Editing a helical minibinder against RNA 2',3'-cyclic phosphodiesterase

The starting design is a 64-residue minibinder that lays two helices against a mostly helical patch of RNA 2',3'-cyclic phosphodiesterase from a Lentimicrobiaceae bacterium. All structures and outcomes here are computed predictions, and none comes from an experiment.

Target sequence: MKRLFIAIKVIPEQSTINVYKSLRKSLYAQNIRWVDPDNFHITLKFLGDTYVEDIPIVNNLIGNIVADKRSFDIELANTGIFGSRYKPRLIWFGCSNCQQLNALADDLFSNLDDIGFSRDRQNFIPHLTIGRISLIRDKNLLNEQIAKYKNVEFQKVKIDKLHLLESNLNKDGPNYKIINTYKLK

Starting binder sequence: MITEKEVKRLLTKIFLEAARRFFDRYGGLLSEGERAEIAQLFADSLDEALRAVEEYYRRLEAAQ

Folding the sequences together gives this model.
């Protein structure tokens, strides 16, 4: 079996990198596992453990969903945190102008649910994870730093392709392998 | 009336289940290359069935 997910790779522009580095510097004393910018992505759907023999059918399904959709733009903007108020878990960059992205994701969710990849119980909130929190020693600092960029637009992202990715955890953290790529028109 | 999208989803589920049943029973007797080839045959057969469904619904719309 392979652990699979559907995502959009994001190549960060210098403006996005500057904010990432500023946050990493300001929060250096907190126990945060920062995401390598080369791994920046927006996840659309986790498939989880998937039989290798099912992959050709999954490829055809995703391809058929994507085949007649046009490329579009979103904005990478804002900062946020996921997790409970007592134990924050993730720091992320948000997405704005994402109506078409939400529609694409909903189409994926519907079709994949029908063949055994159930919808998540949580609503889809498109985001780019930049750090995974192990421990926060100063929650006021965290909240202050996140608020600093809450109404900031970082870059435009063109959505012109999706990837089916395999996630492997090795000794240096997660490793992502492209299984297939689906181009929008 | 059942929609084109609903029929396509149902066919995809049926083919996925058929492939899984085949590989559960016979996959251990096959090489990695043979399993990959047969998995692709299931996918190609499904794609042909989906195109047939699209044609049926296109003709149905044209008759209205």

On the binder's first helix, Leu16 packs against target Asp54, Ile57 and Ile115, while Lys5, Arg9 and Arg20 form salt bridges with target Asp107, Asp114 and Asp54 respectively. On the second, Arg35 pairs with target Glu53, and Ala39, Ala43 and Leu46 lie along target Pro56 and Ile57. Each step edits the incumbent, the best design so far, and is compared with it.

Step 1. Phe15 to Pro comes out behind in the prediction. Phe15, in the first helix, only grazes target Ile57, yet the variant has no reliable placement on the target. Proline lacks a backbone amide hydrogen, so it probably disrupts the helix.

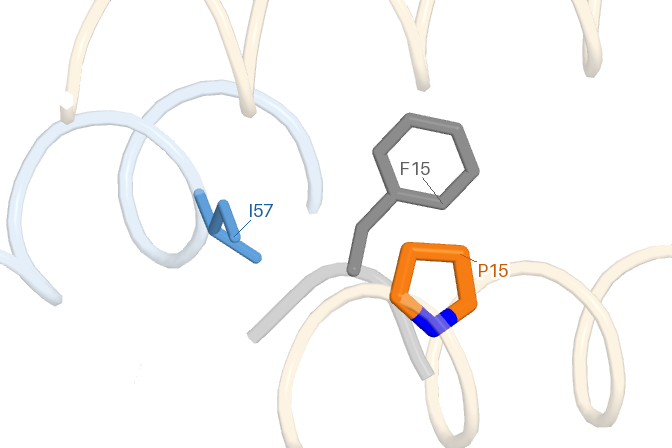
Phe15 to Pro near target Ile57, with the old side chain gray, the new one orange and target residues blue. Dashes in these pictures mark polar contacts in a single prediction; only those that persist from model to model count as bonds in the text.

Step 2. With Arg9 to Leu and Arg20 to Tyr, the modelled interface deteriorates. Neither replacement can keep the salt bridges to target Asp114 and Asp54, and no dependable pose emerges. The lost charge pairing is a likely cause, though the two edits cannot be separated.

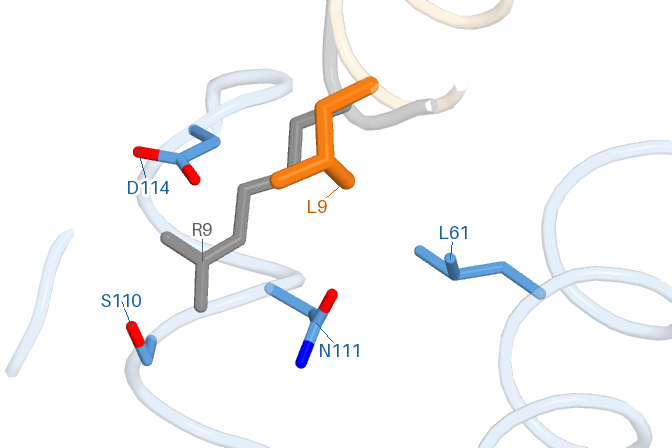
Arg9 to Leu, with target Ser110, Asn111 and Asp114.

Step 3. Ala43 to Tyr with Leu50 to Thr falls behind in the prediction. Ala43 sits close against target Pro56 and Ile57, while Leu50 just reaches target Asn64. The variant's position is uncertain, perhaps because a tyrosine ring cannot fit where a methyl group did.

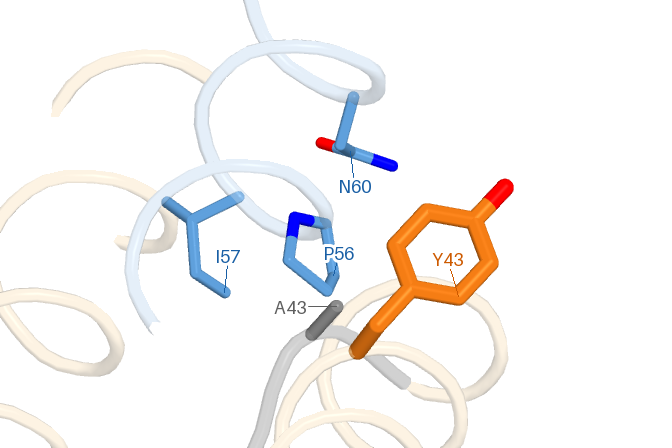
Ala43 to Tyr, with target Pro56, Ile57 and Asn60.

Step 4. Glu48 to Ala and Leu50 to Gln improve the modelled interface greatly, and both are carried forward. Gln50, in the second helix, hydrogen-bonds to target Asn60 and Asn64, its amide offering the donor and acceptor that leucine lacks. Binder Leu46 also gains packing on target Asn60, while Ala43 loses its backbone bond there. Position 48 makes no lasting contact either way, so Gln50 is the likelier contributor, though it is not tested alone.

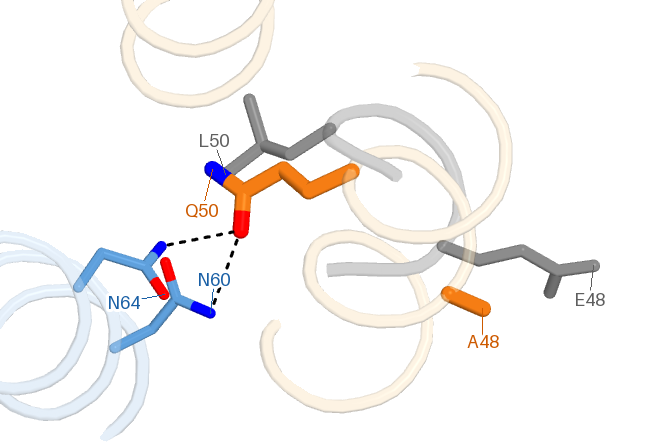
Leu50 to Gln and Glu48 to Ala, with target Asn60 and Asn64.

Step 5. The prediction puts Lys13 to Asn behind. Lys13 skims target Asp114 and Ile115, whereas asparagine hydrogen-bonds to the Asp114 backbone. That gain does not explain the result; losing a positive charge near an aspartate, or weakening the helix, might.

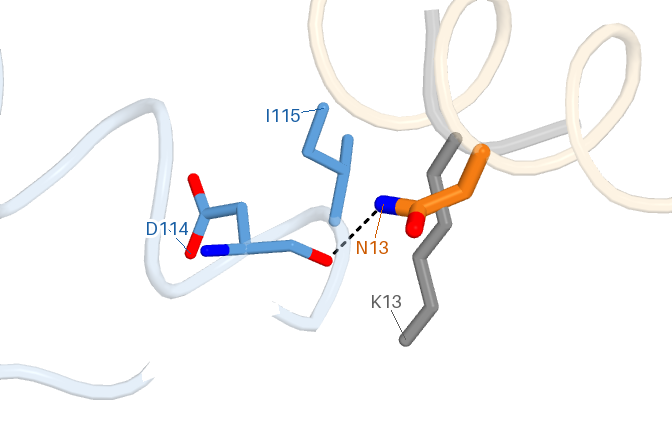
Lys13 to Asn, with target Asp114 and Ile115.

Step 6. Leu46 to Ile makes the modelled interface deteriorate sharply. Isoleucine still packs on target Ile57 but no longer on Asn60, and binder Gln50 loses its bond to that asparagine. Branching nearer the backbone seems to disturb the local fit.

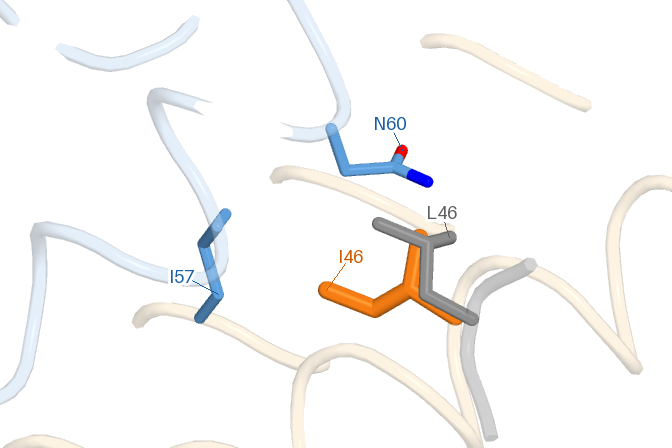
Leu46 to Ile, with target Ile57 and Asn60.

Step 7. Ala19 to Met with Asp47 to Asn comes out ahead in the prediction and becomes the incumbent. Where Ala19 scarcely reaches target Ile57, the longer methionine packs on both Ile57 and Glu53. Position 47 stays at the fringe of target Asn60, and binder Leu46 stops packing there. Added packing may help, as may shedding a negative charge near an acidic surface.

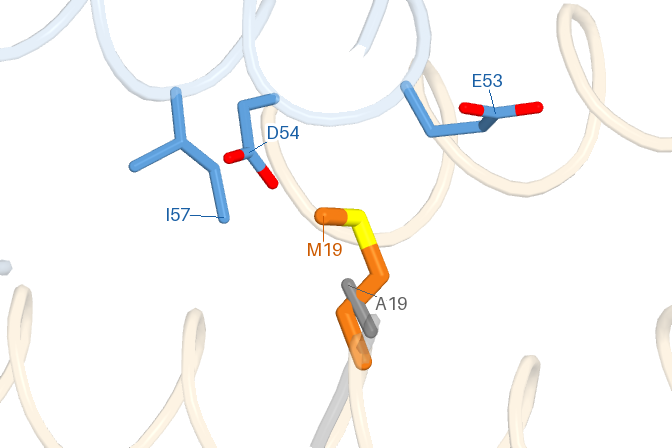
Ala19 to Met, with target Glu53, Asp54 and Ile57.

Step 8. Ala39 to Asp together with Leu46 to Lys lands far behind in the prediction. Ala39 rests on target Glu53 and Pro56, and Leu46 on Ile57; the variant has no trustworthy pose. Plausibly, the aspartate is repelled by the glutamate, and lysine's charge suits the hydrophobic isoleucine poorly.

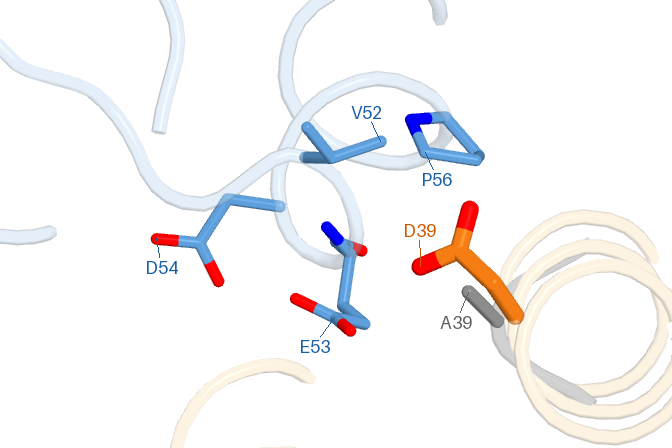
Ala39 to Asp, laid onto the earlier design's pose, with target Glu53, Asp54 and Pro56.

Step 9. The modelled interface deteriorates markedly with Gln50 to Met and Arg51 to Lys. In the incumbent, Gln50 hydrogen-bonds to target Asn60 and Asn64, and Arg51 to Asn64. Methionine only brushes Asn64 and lysine holds no stable contact. Binder Ala43 regains its backbone bond to target Asn60, apparently too little to compensate.

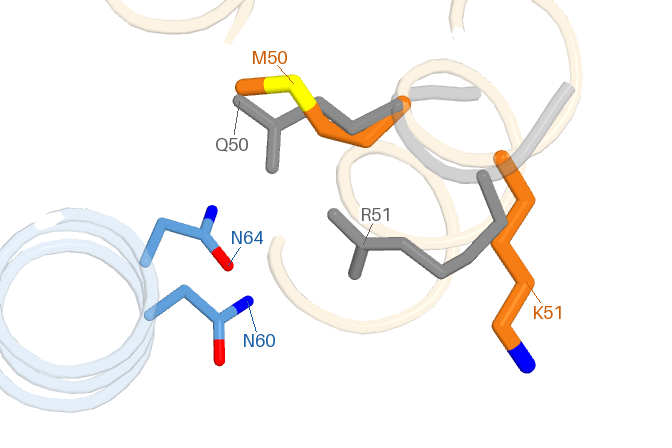
Gln50 to Met and Arg51 to Lys, with target Asn60 and Asn64.

Step 10. Leu16 to Ile and Arg35 to Ile come out far behind in the prediction. Ile16 keeps target Ile115 but loses Asp54 and Ile57, while Ile35 gives up the salt bridge to target Glu53. The binder shifts, and its Leu46 leaves target Ile57. Either edit could be responsible.

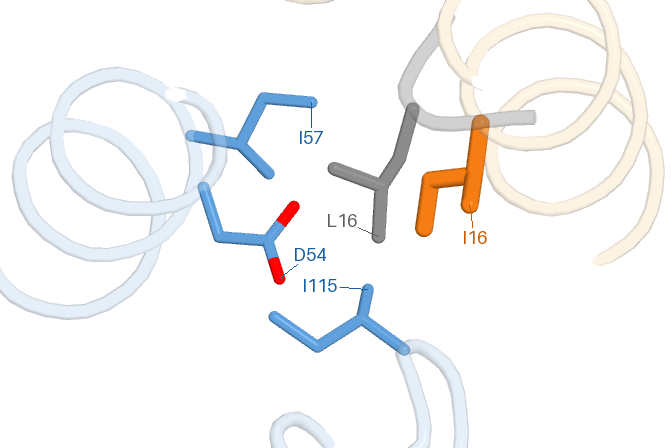
Leu16 to Ile, with target Asp54, Ile57 and Ile115.

Step 11. Under Lys13 to Asp and Gln50 to Phe, the modelled interface deteriorates heavily. Phe50 packs on target Leu61 but cannot supply the hydrogen bonds to Asn60 and Asn64. Asp13 meanwhile places a negative charge near target Asp114. Both changes look chemically unfavorable.

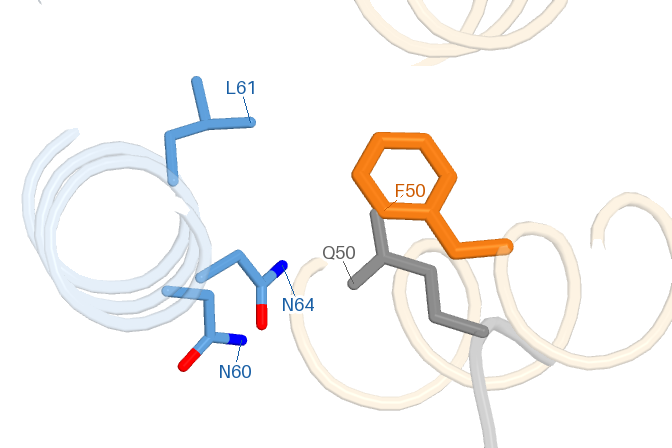
Gln50 to Phe, with target Asn60, Leu61 and Asn64.

Step 12. Phe23 to Tyr with Gln40 to Val ends up behind in the prediction. Either ring packs on target Glu53, and position 40 remains marginal to target Pro56. The contacts do not account for the result.

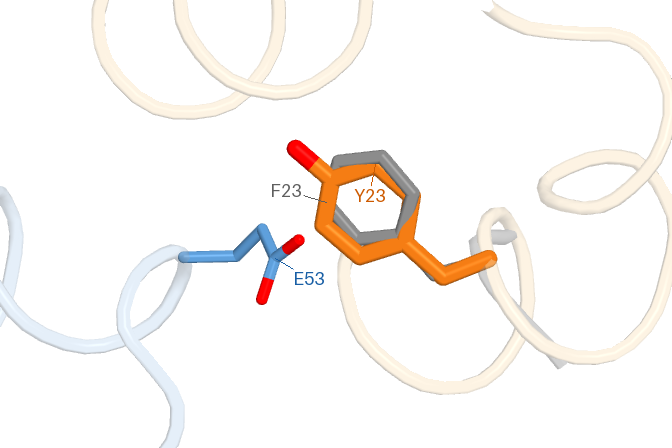
Phe23 to Tyr, with target Glu53.

Step 13. Met19 to Trp leaves the design well behind in the prediction, by a large margin. Tryptophan keeps target Glu53 and hydrogen-bonds to Asp54, but loses Ile57. On the second helix, Arg35, Ala39 and Leu46 each give up some packing, which suggests that the bulky ring pries that helix away.

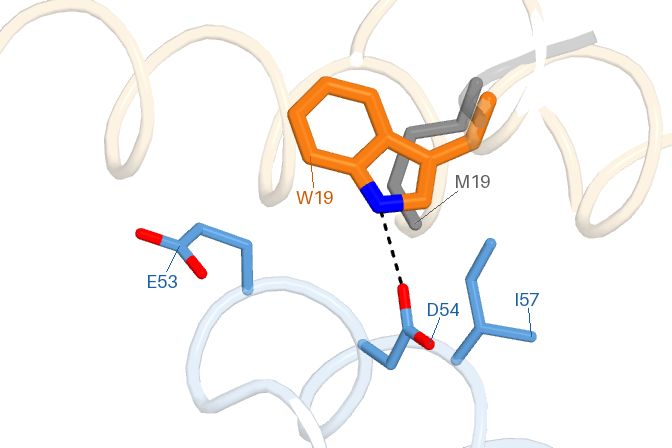
Met19 to Trp, with target Glu53, Asp54 and Ile57.

Step 14. Leu16 to Trp and Phe23 to Asn leave the prediction about level, so the incumbent stays. Trp16 retains packing on target Ile57 and Ile115, reaches Gly116 and hydrogen-bonds to Asp54. Asn23 largely gives up the ring's contact with target Glu53. A gain and a loss may be cancelling.

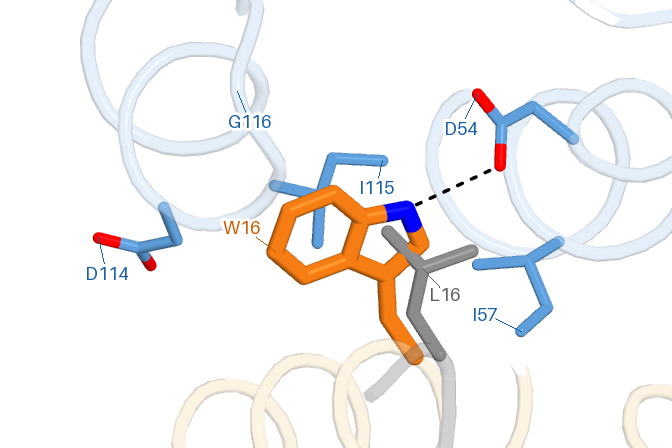
Leu16 to Trp, with target Asp54, Ile57, Ile115 and Gly116.

Step 15. Lys8 to Thr plus Gln40 to Arg causes the modelled interface to deteriorate. Position 8 loses a faint contact with target Asn64, and Arg40 hardly meets target Pro56, like the glutamine before it. These small changes offer no clear explanation.

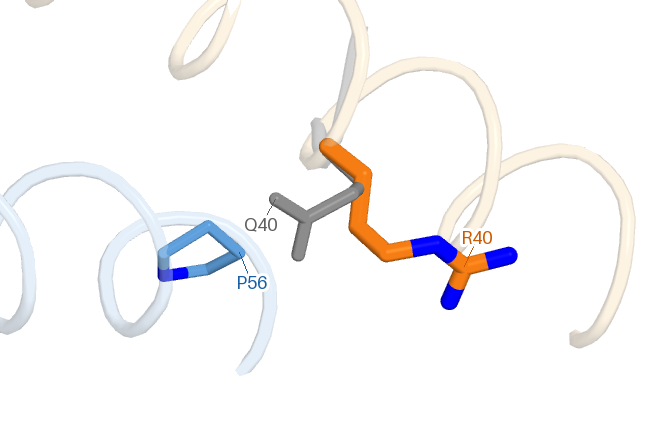
Gln40 to Arg, with target Pro56.

Step 16. The prediction places Thr12 to Ile with Arg20 to Met far behind. Ile12 firms up a light contact with target Leu61, but Met20 loses the salt bridge to target Asp54, and binder Ala43 comes off target Ile57. The missing charge pair is a plausible cause, consistent with step 2.

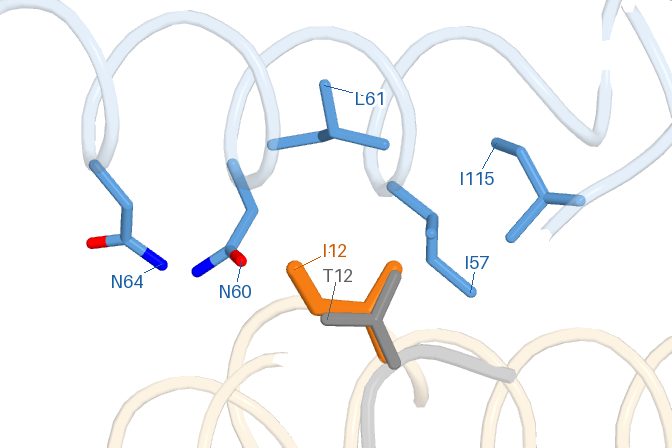
Thr12 to Ile, with target Ile57, Leu61 and Ile115.

Step 17. With Leu16 to Phe and Leu46 to Gly, the design comes out behind in the prediction. Phe16 keeps leucine's partners, but Gly46 has no side chain to lay on target Ile57, and binder Gln50 loses its bonds to target Asn60 and Asn64. As in step 6, position 46 appears to support Gln50, although the contacts leave unclear why this setback is smaller.

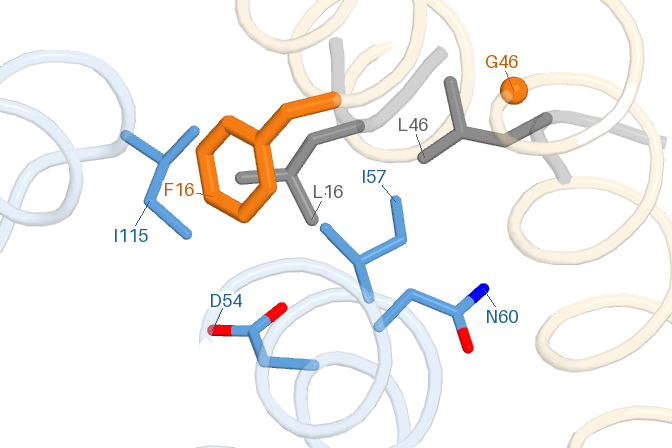
Leu16 to Phe and Leu46 to Gly, with target Asp54, Ile57, Asn60 and Ile115.

Step 18. Leu16 to Met improves the modelled interface and is kept. Methionine packs on the same target residues, Asp54, Ile57 and Ile115. Binder Arg20 gains a hydrogen bond to the target's Ile115 backbone, while Met19 loses target Ile57 and Lys5 comes near the like-charged target Lys69. The flexible side chain may simply settle more easily into this site.

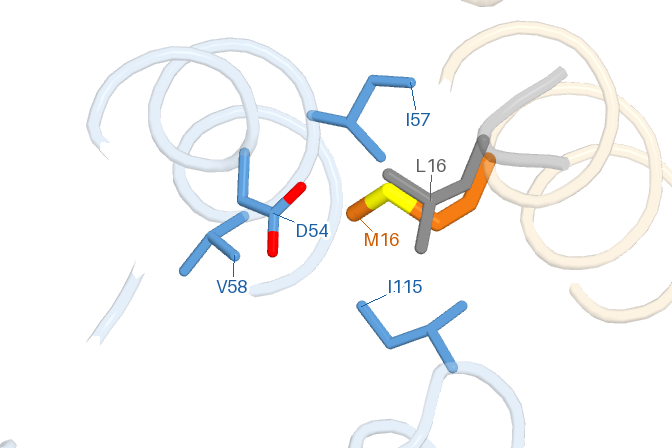
Leu16 to Met, with target Asp54, Ile57, Val58 and Ile115.

The best design overall comes from step 18 and carries Leu16 to Met, Ala19 to Met, Asp47 to Asn, Glu48 to Ala and Leu50 to Gln. It comes out far ahead of the start in the prediction, with a confidently modelled interface.

Final binder sequence: MITEKEVKRLLTKIFMEAMRRFFDRYGGLLSEGERAEIAQLFADSLNAAQRAVEEYYRRLEAAQ

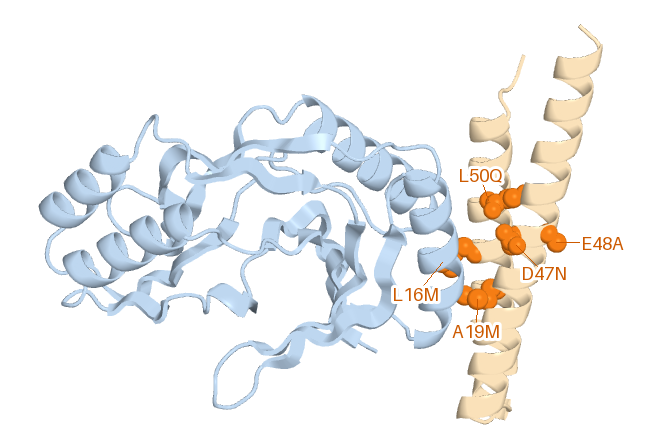
The final complex, with the target pale blue, the binder pale orange and side chains that differ from the start as orange spheres.

For this target, the predictions favor hydrophobic cover over its Pro56, Ile57 and Ile115, with polar partners around the edge. On the binder, that means methionine at 16, where aromatic rings also keep contact, leucine at 46, and small side chains at 39 and 43. Methionine at 19 and phenylalanine at 23 cover target Glu53. Binder arginines at 9, 20 and 35 pair with target Asp114, Asp54 and Glu53, while Gln50 and Arg51 serve the target's Asn60 and Asn64 patch. Much of this rests on paired edits, so individual contributions are inferred.

The predictions disfavor proline within the first helix, asparagine at 13, tryptophan at 19 and isoleucine at 46. Less directly, they argue against isoleucine at 16, bulk at 43, negative charge beside the target's acidic residues, and trading the salt bridges or Gln50's hydrogen bonds for hydrophobic side chains.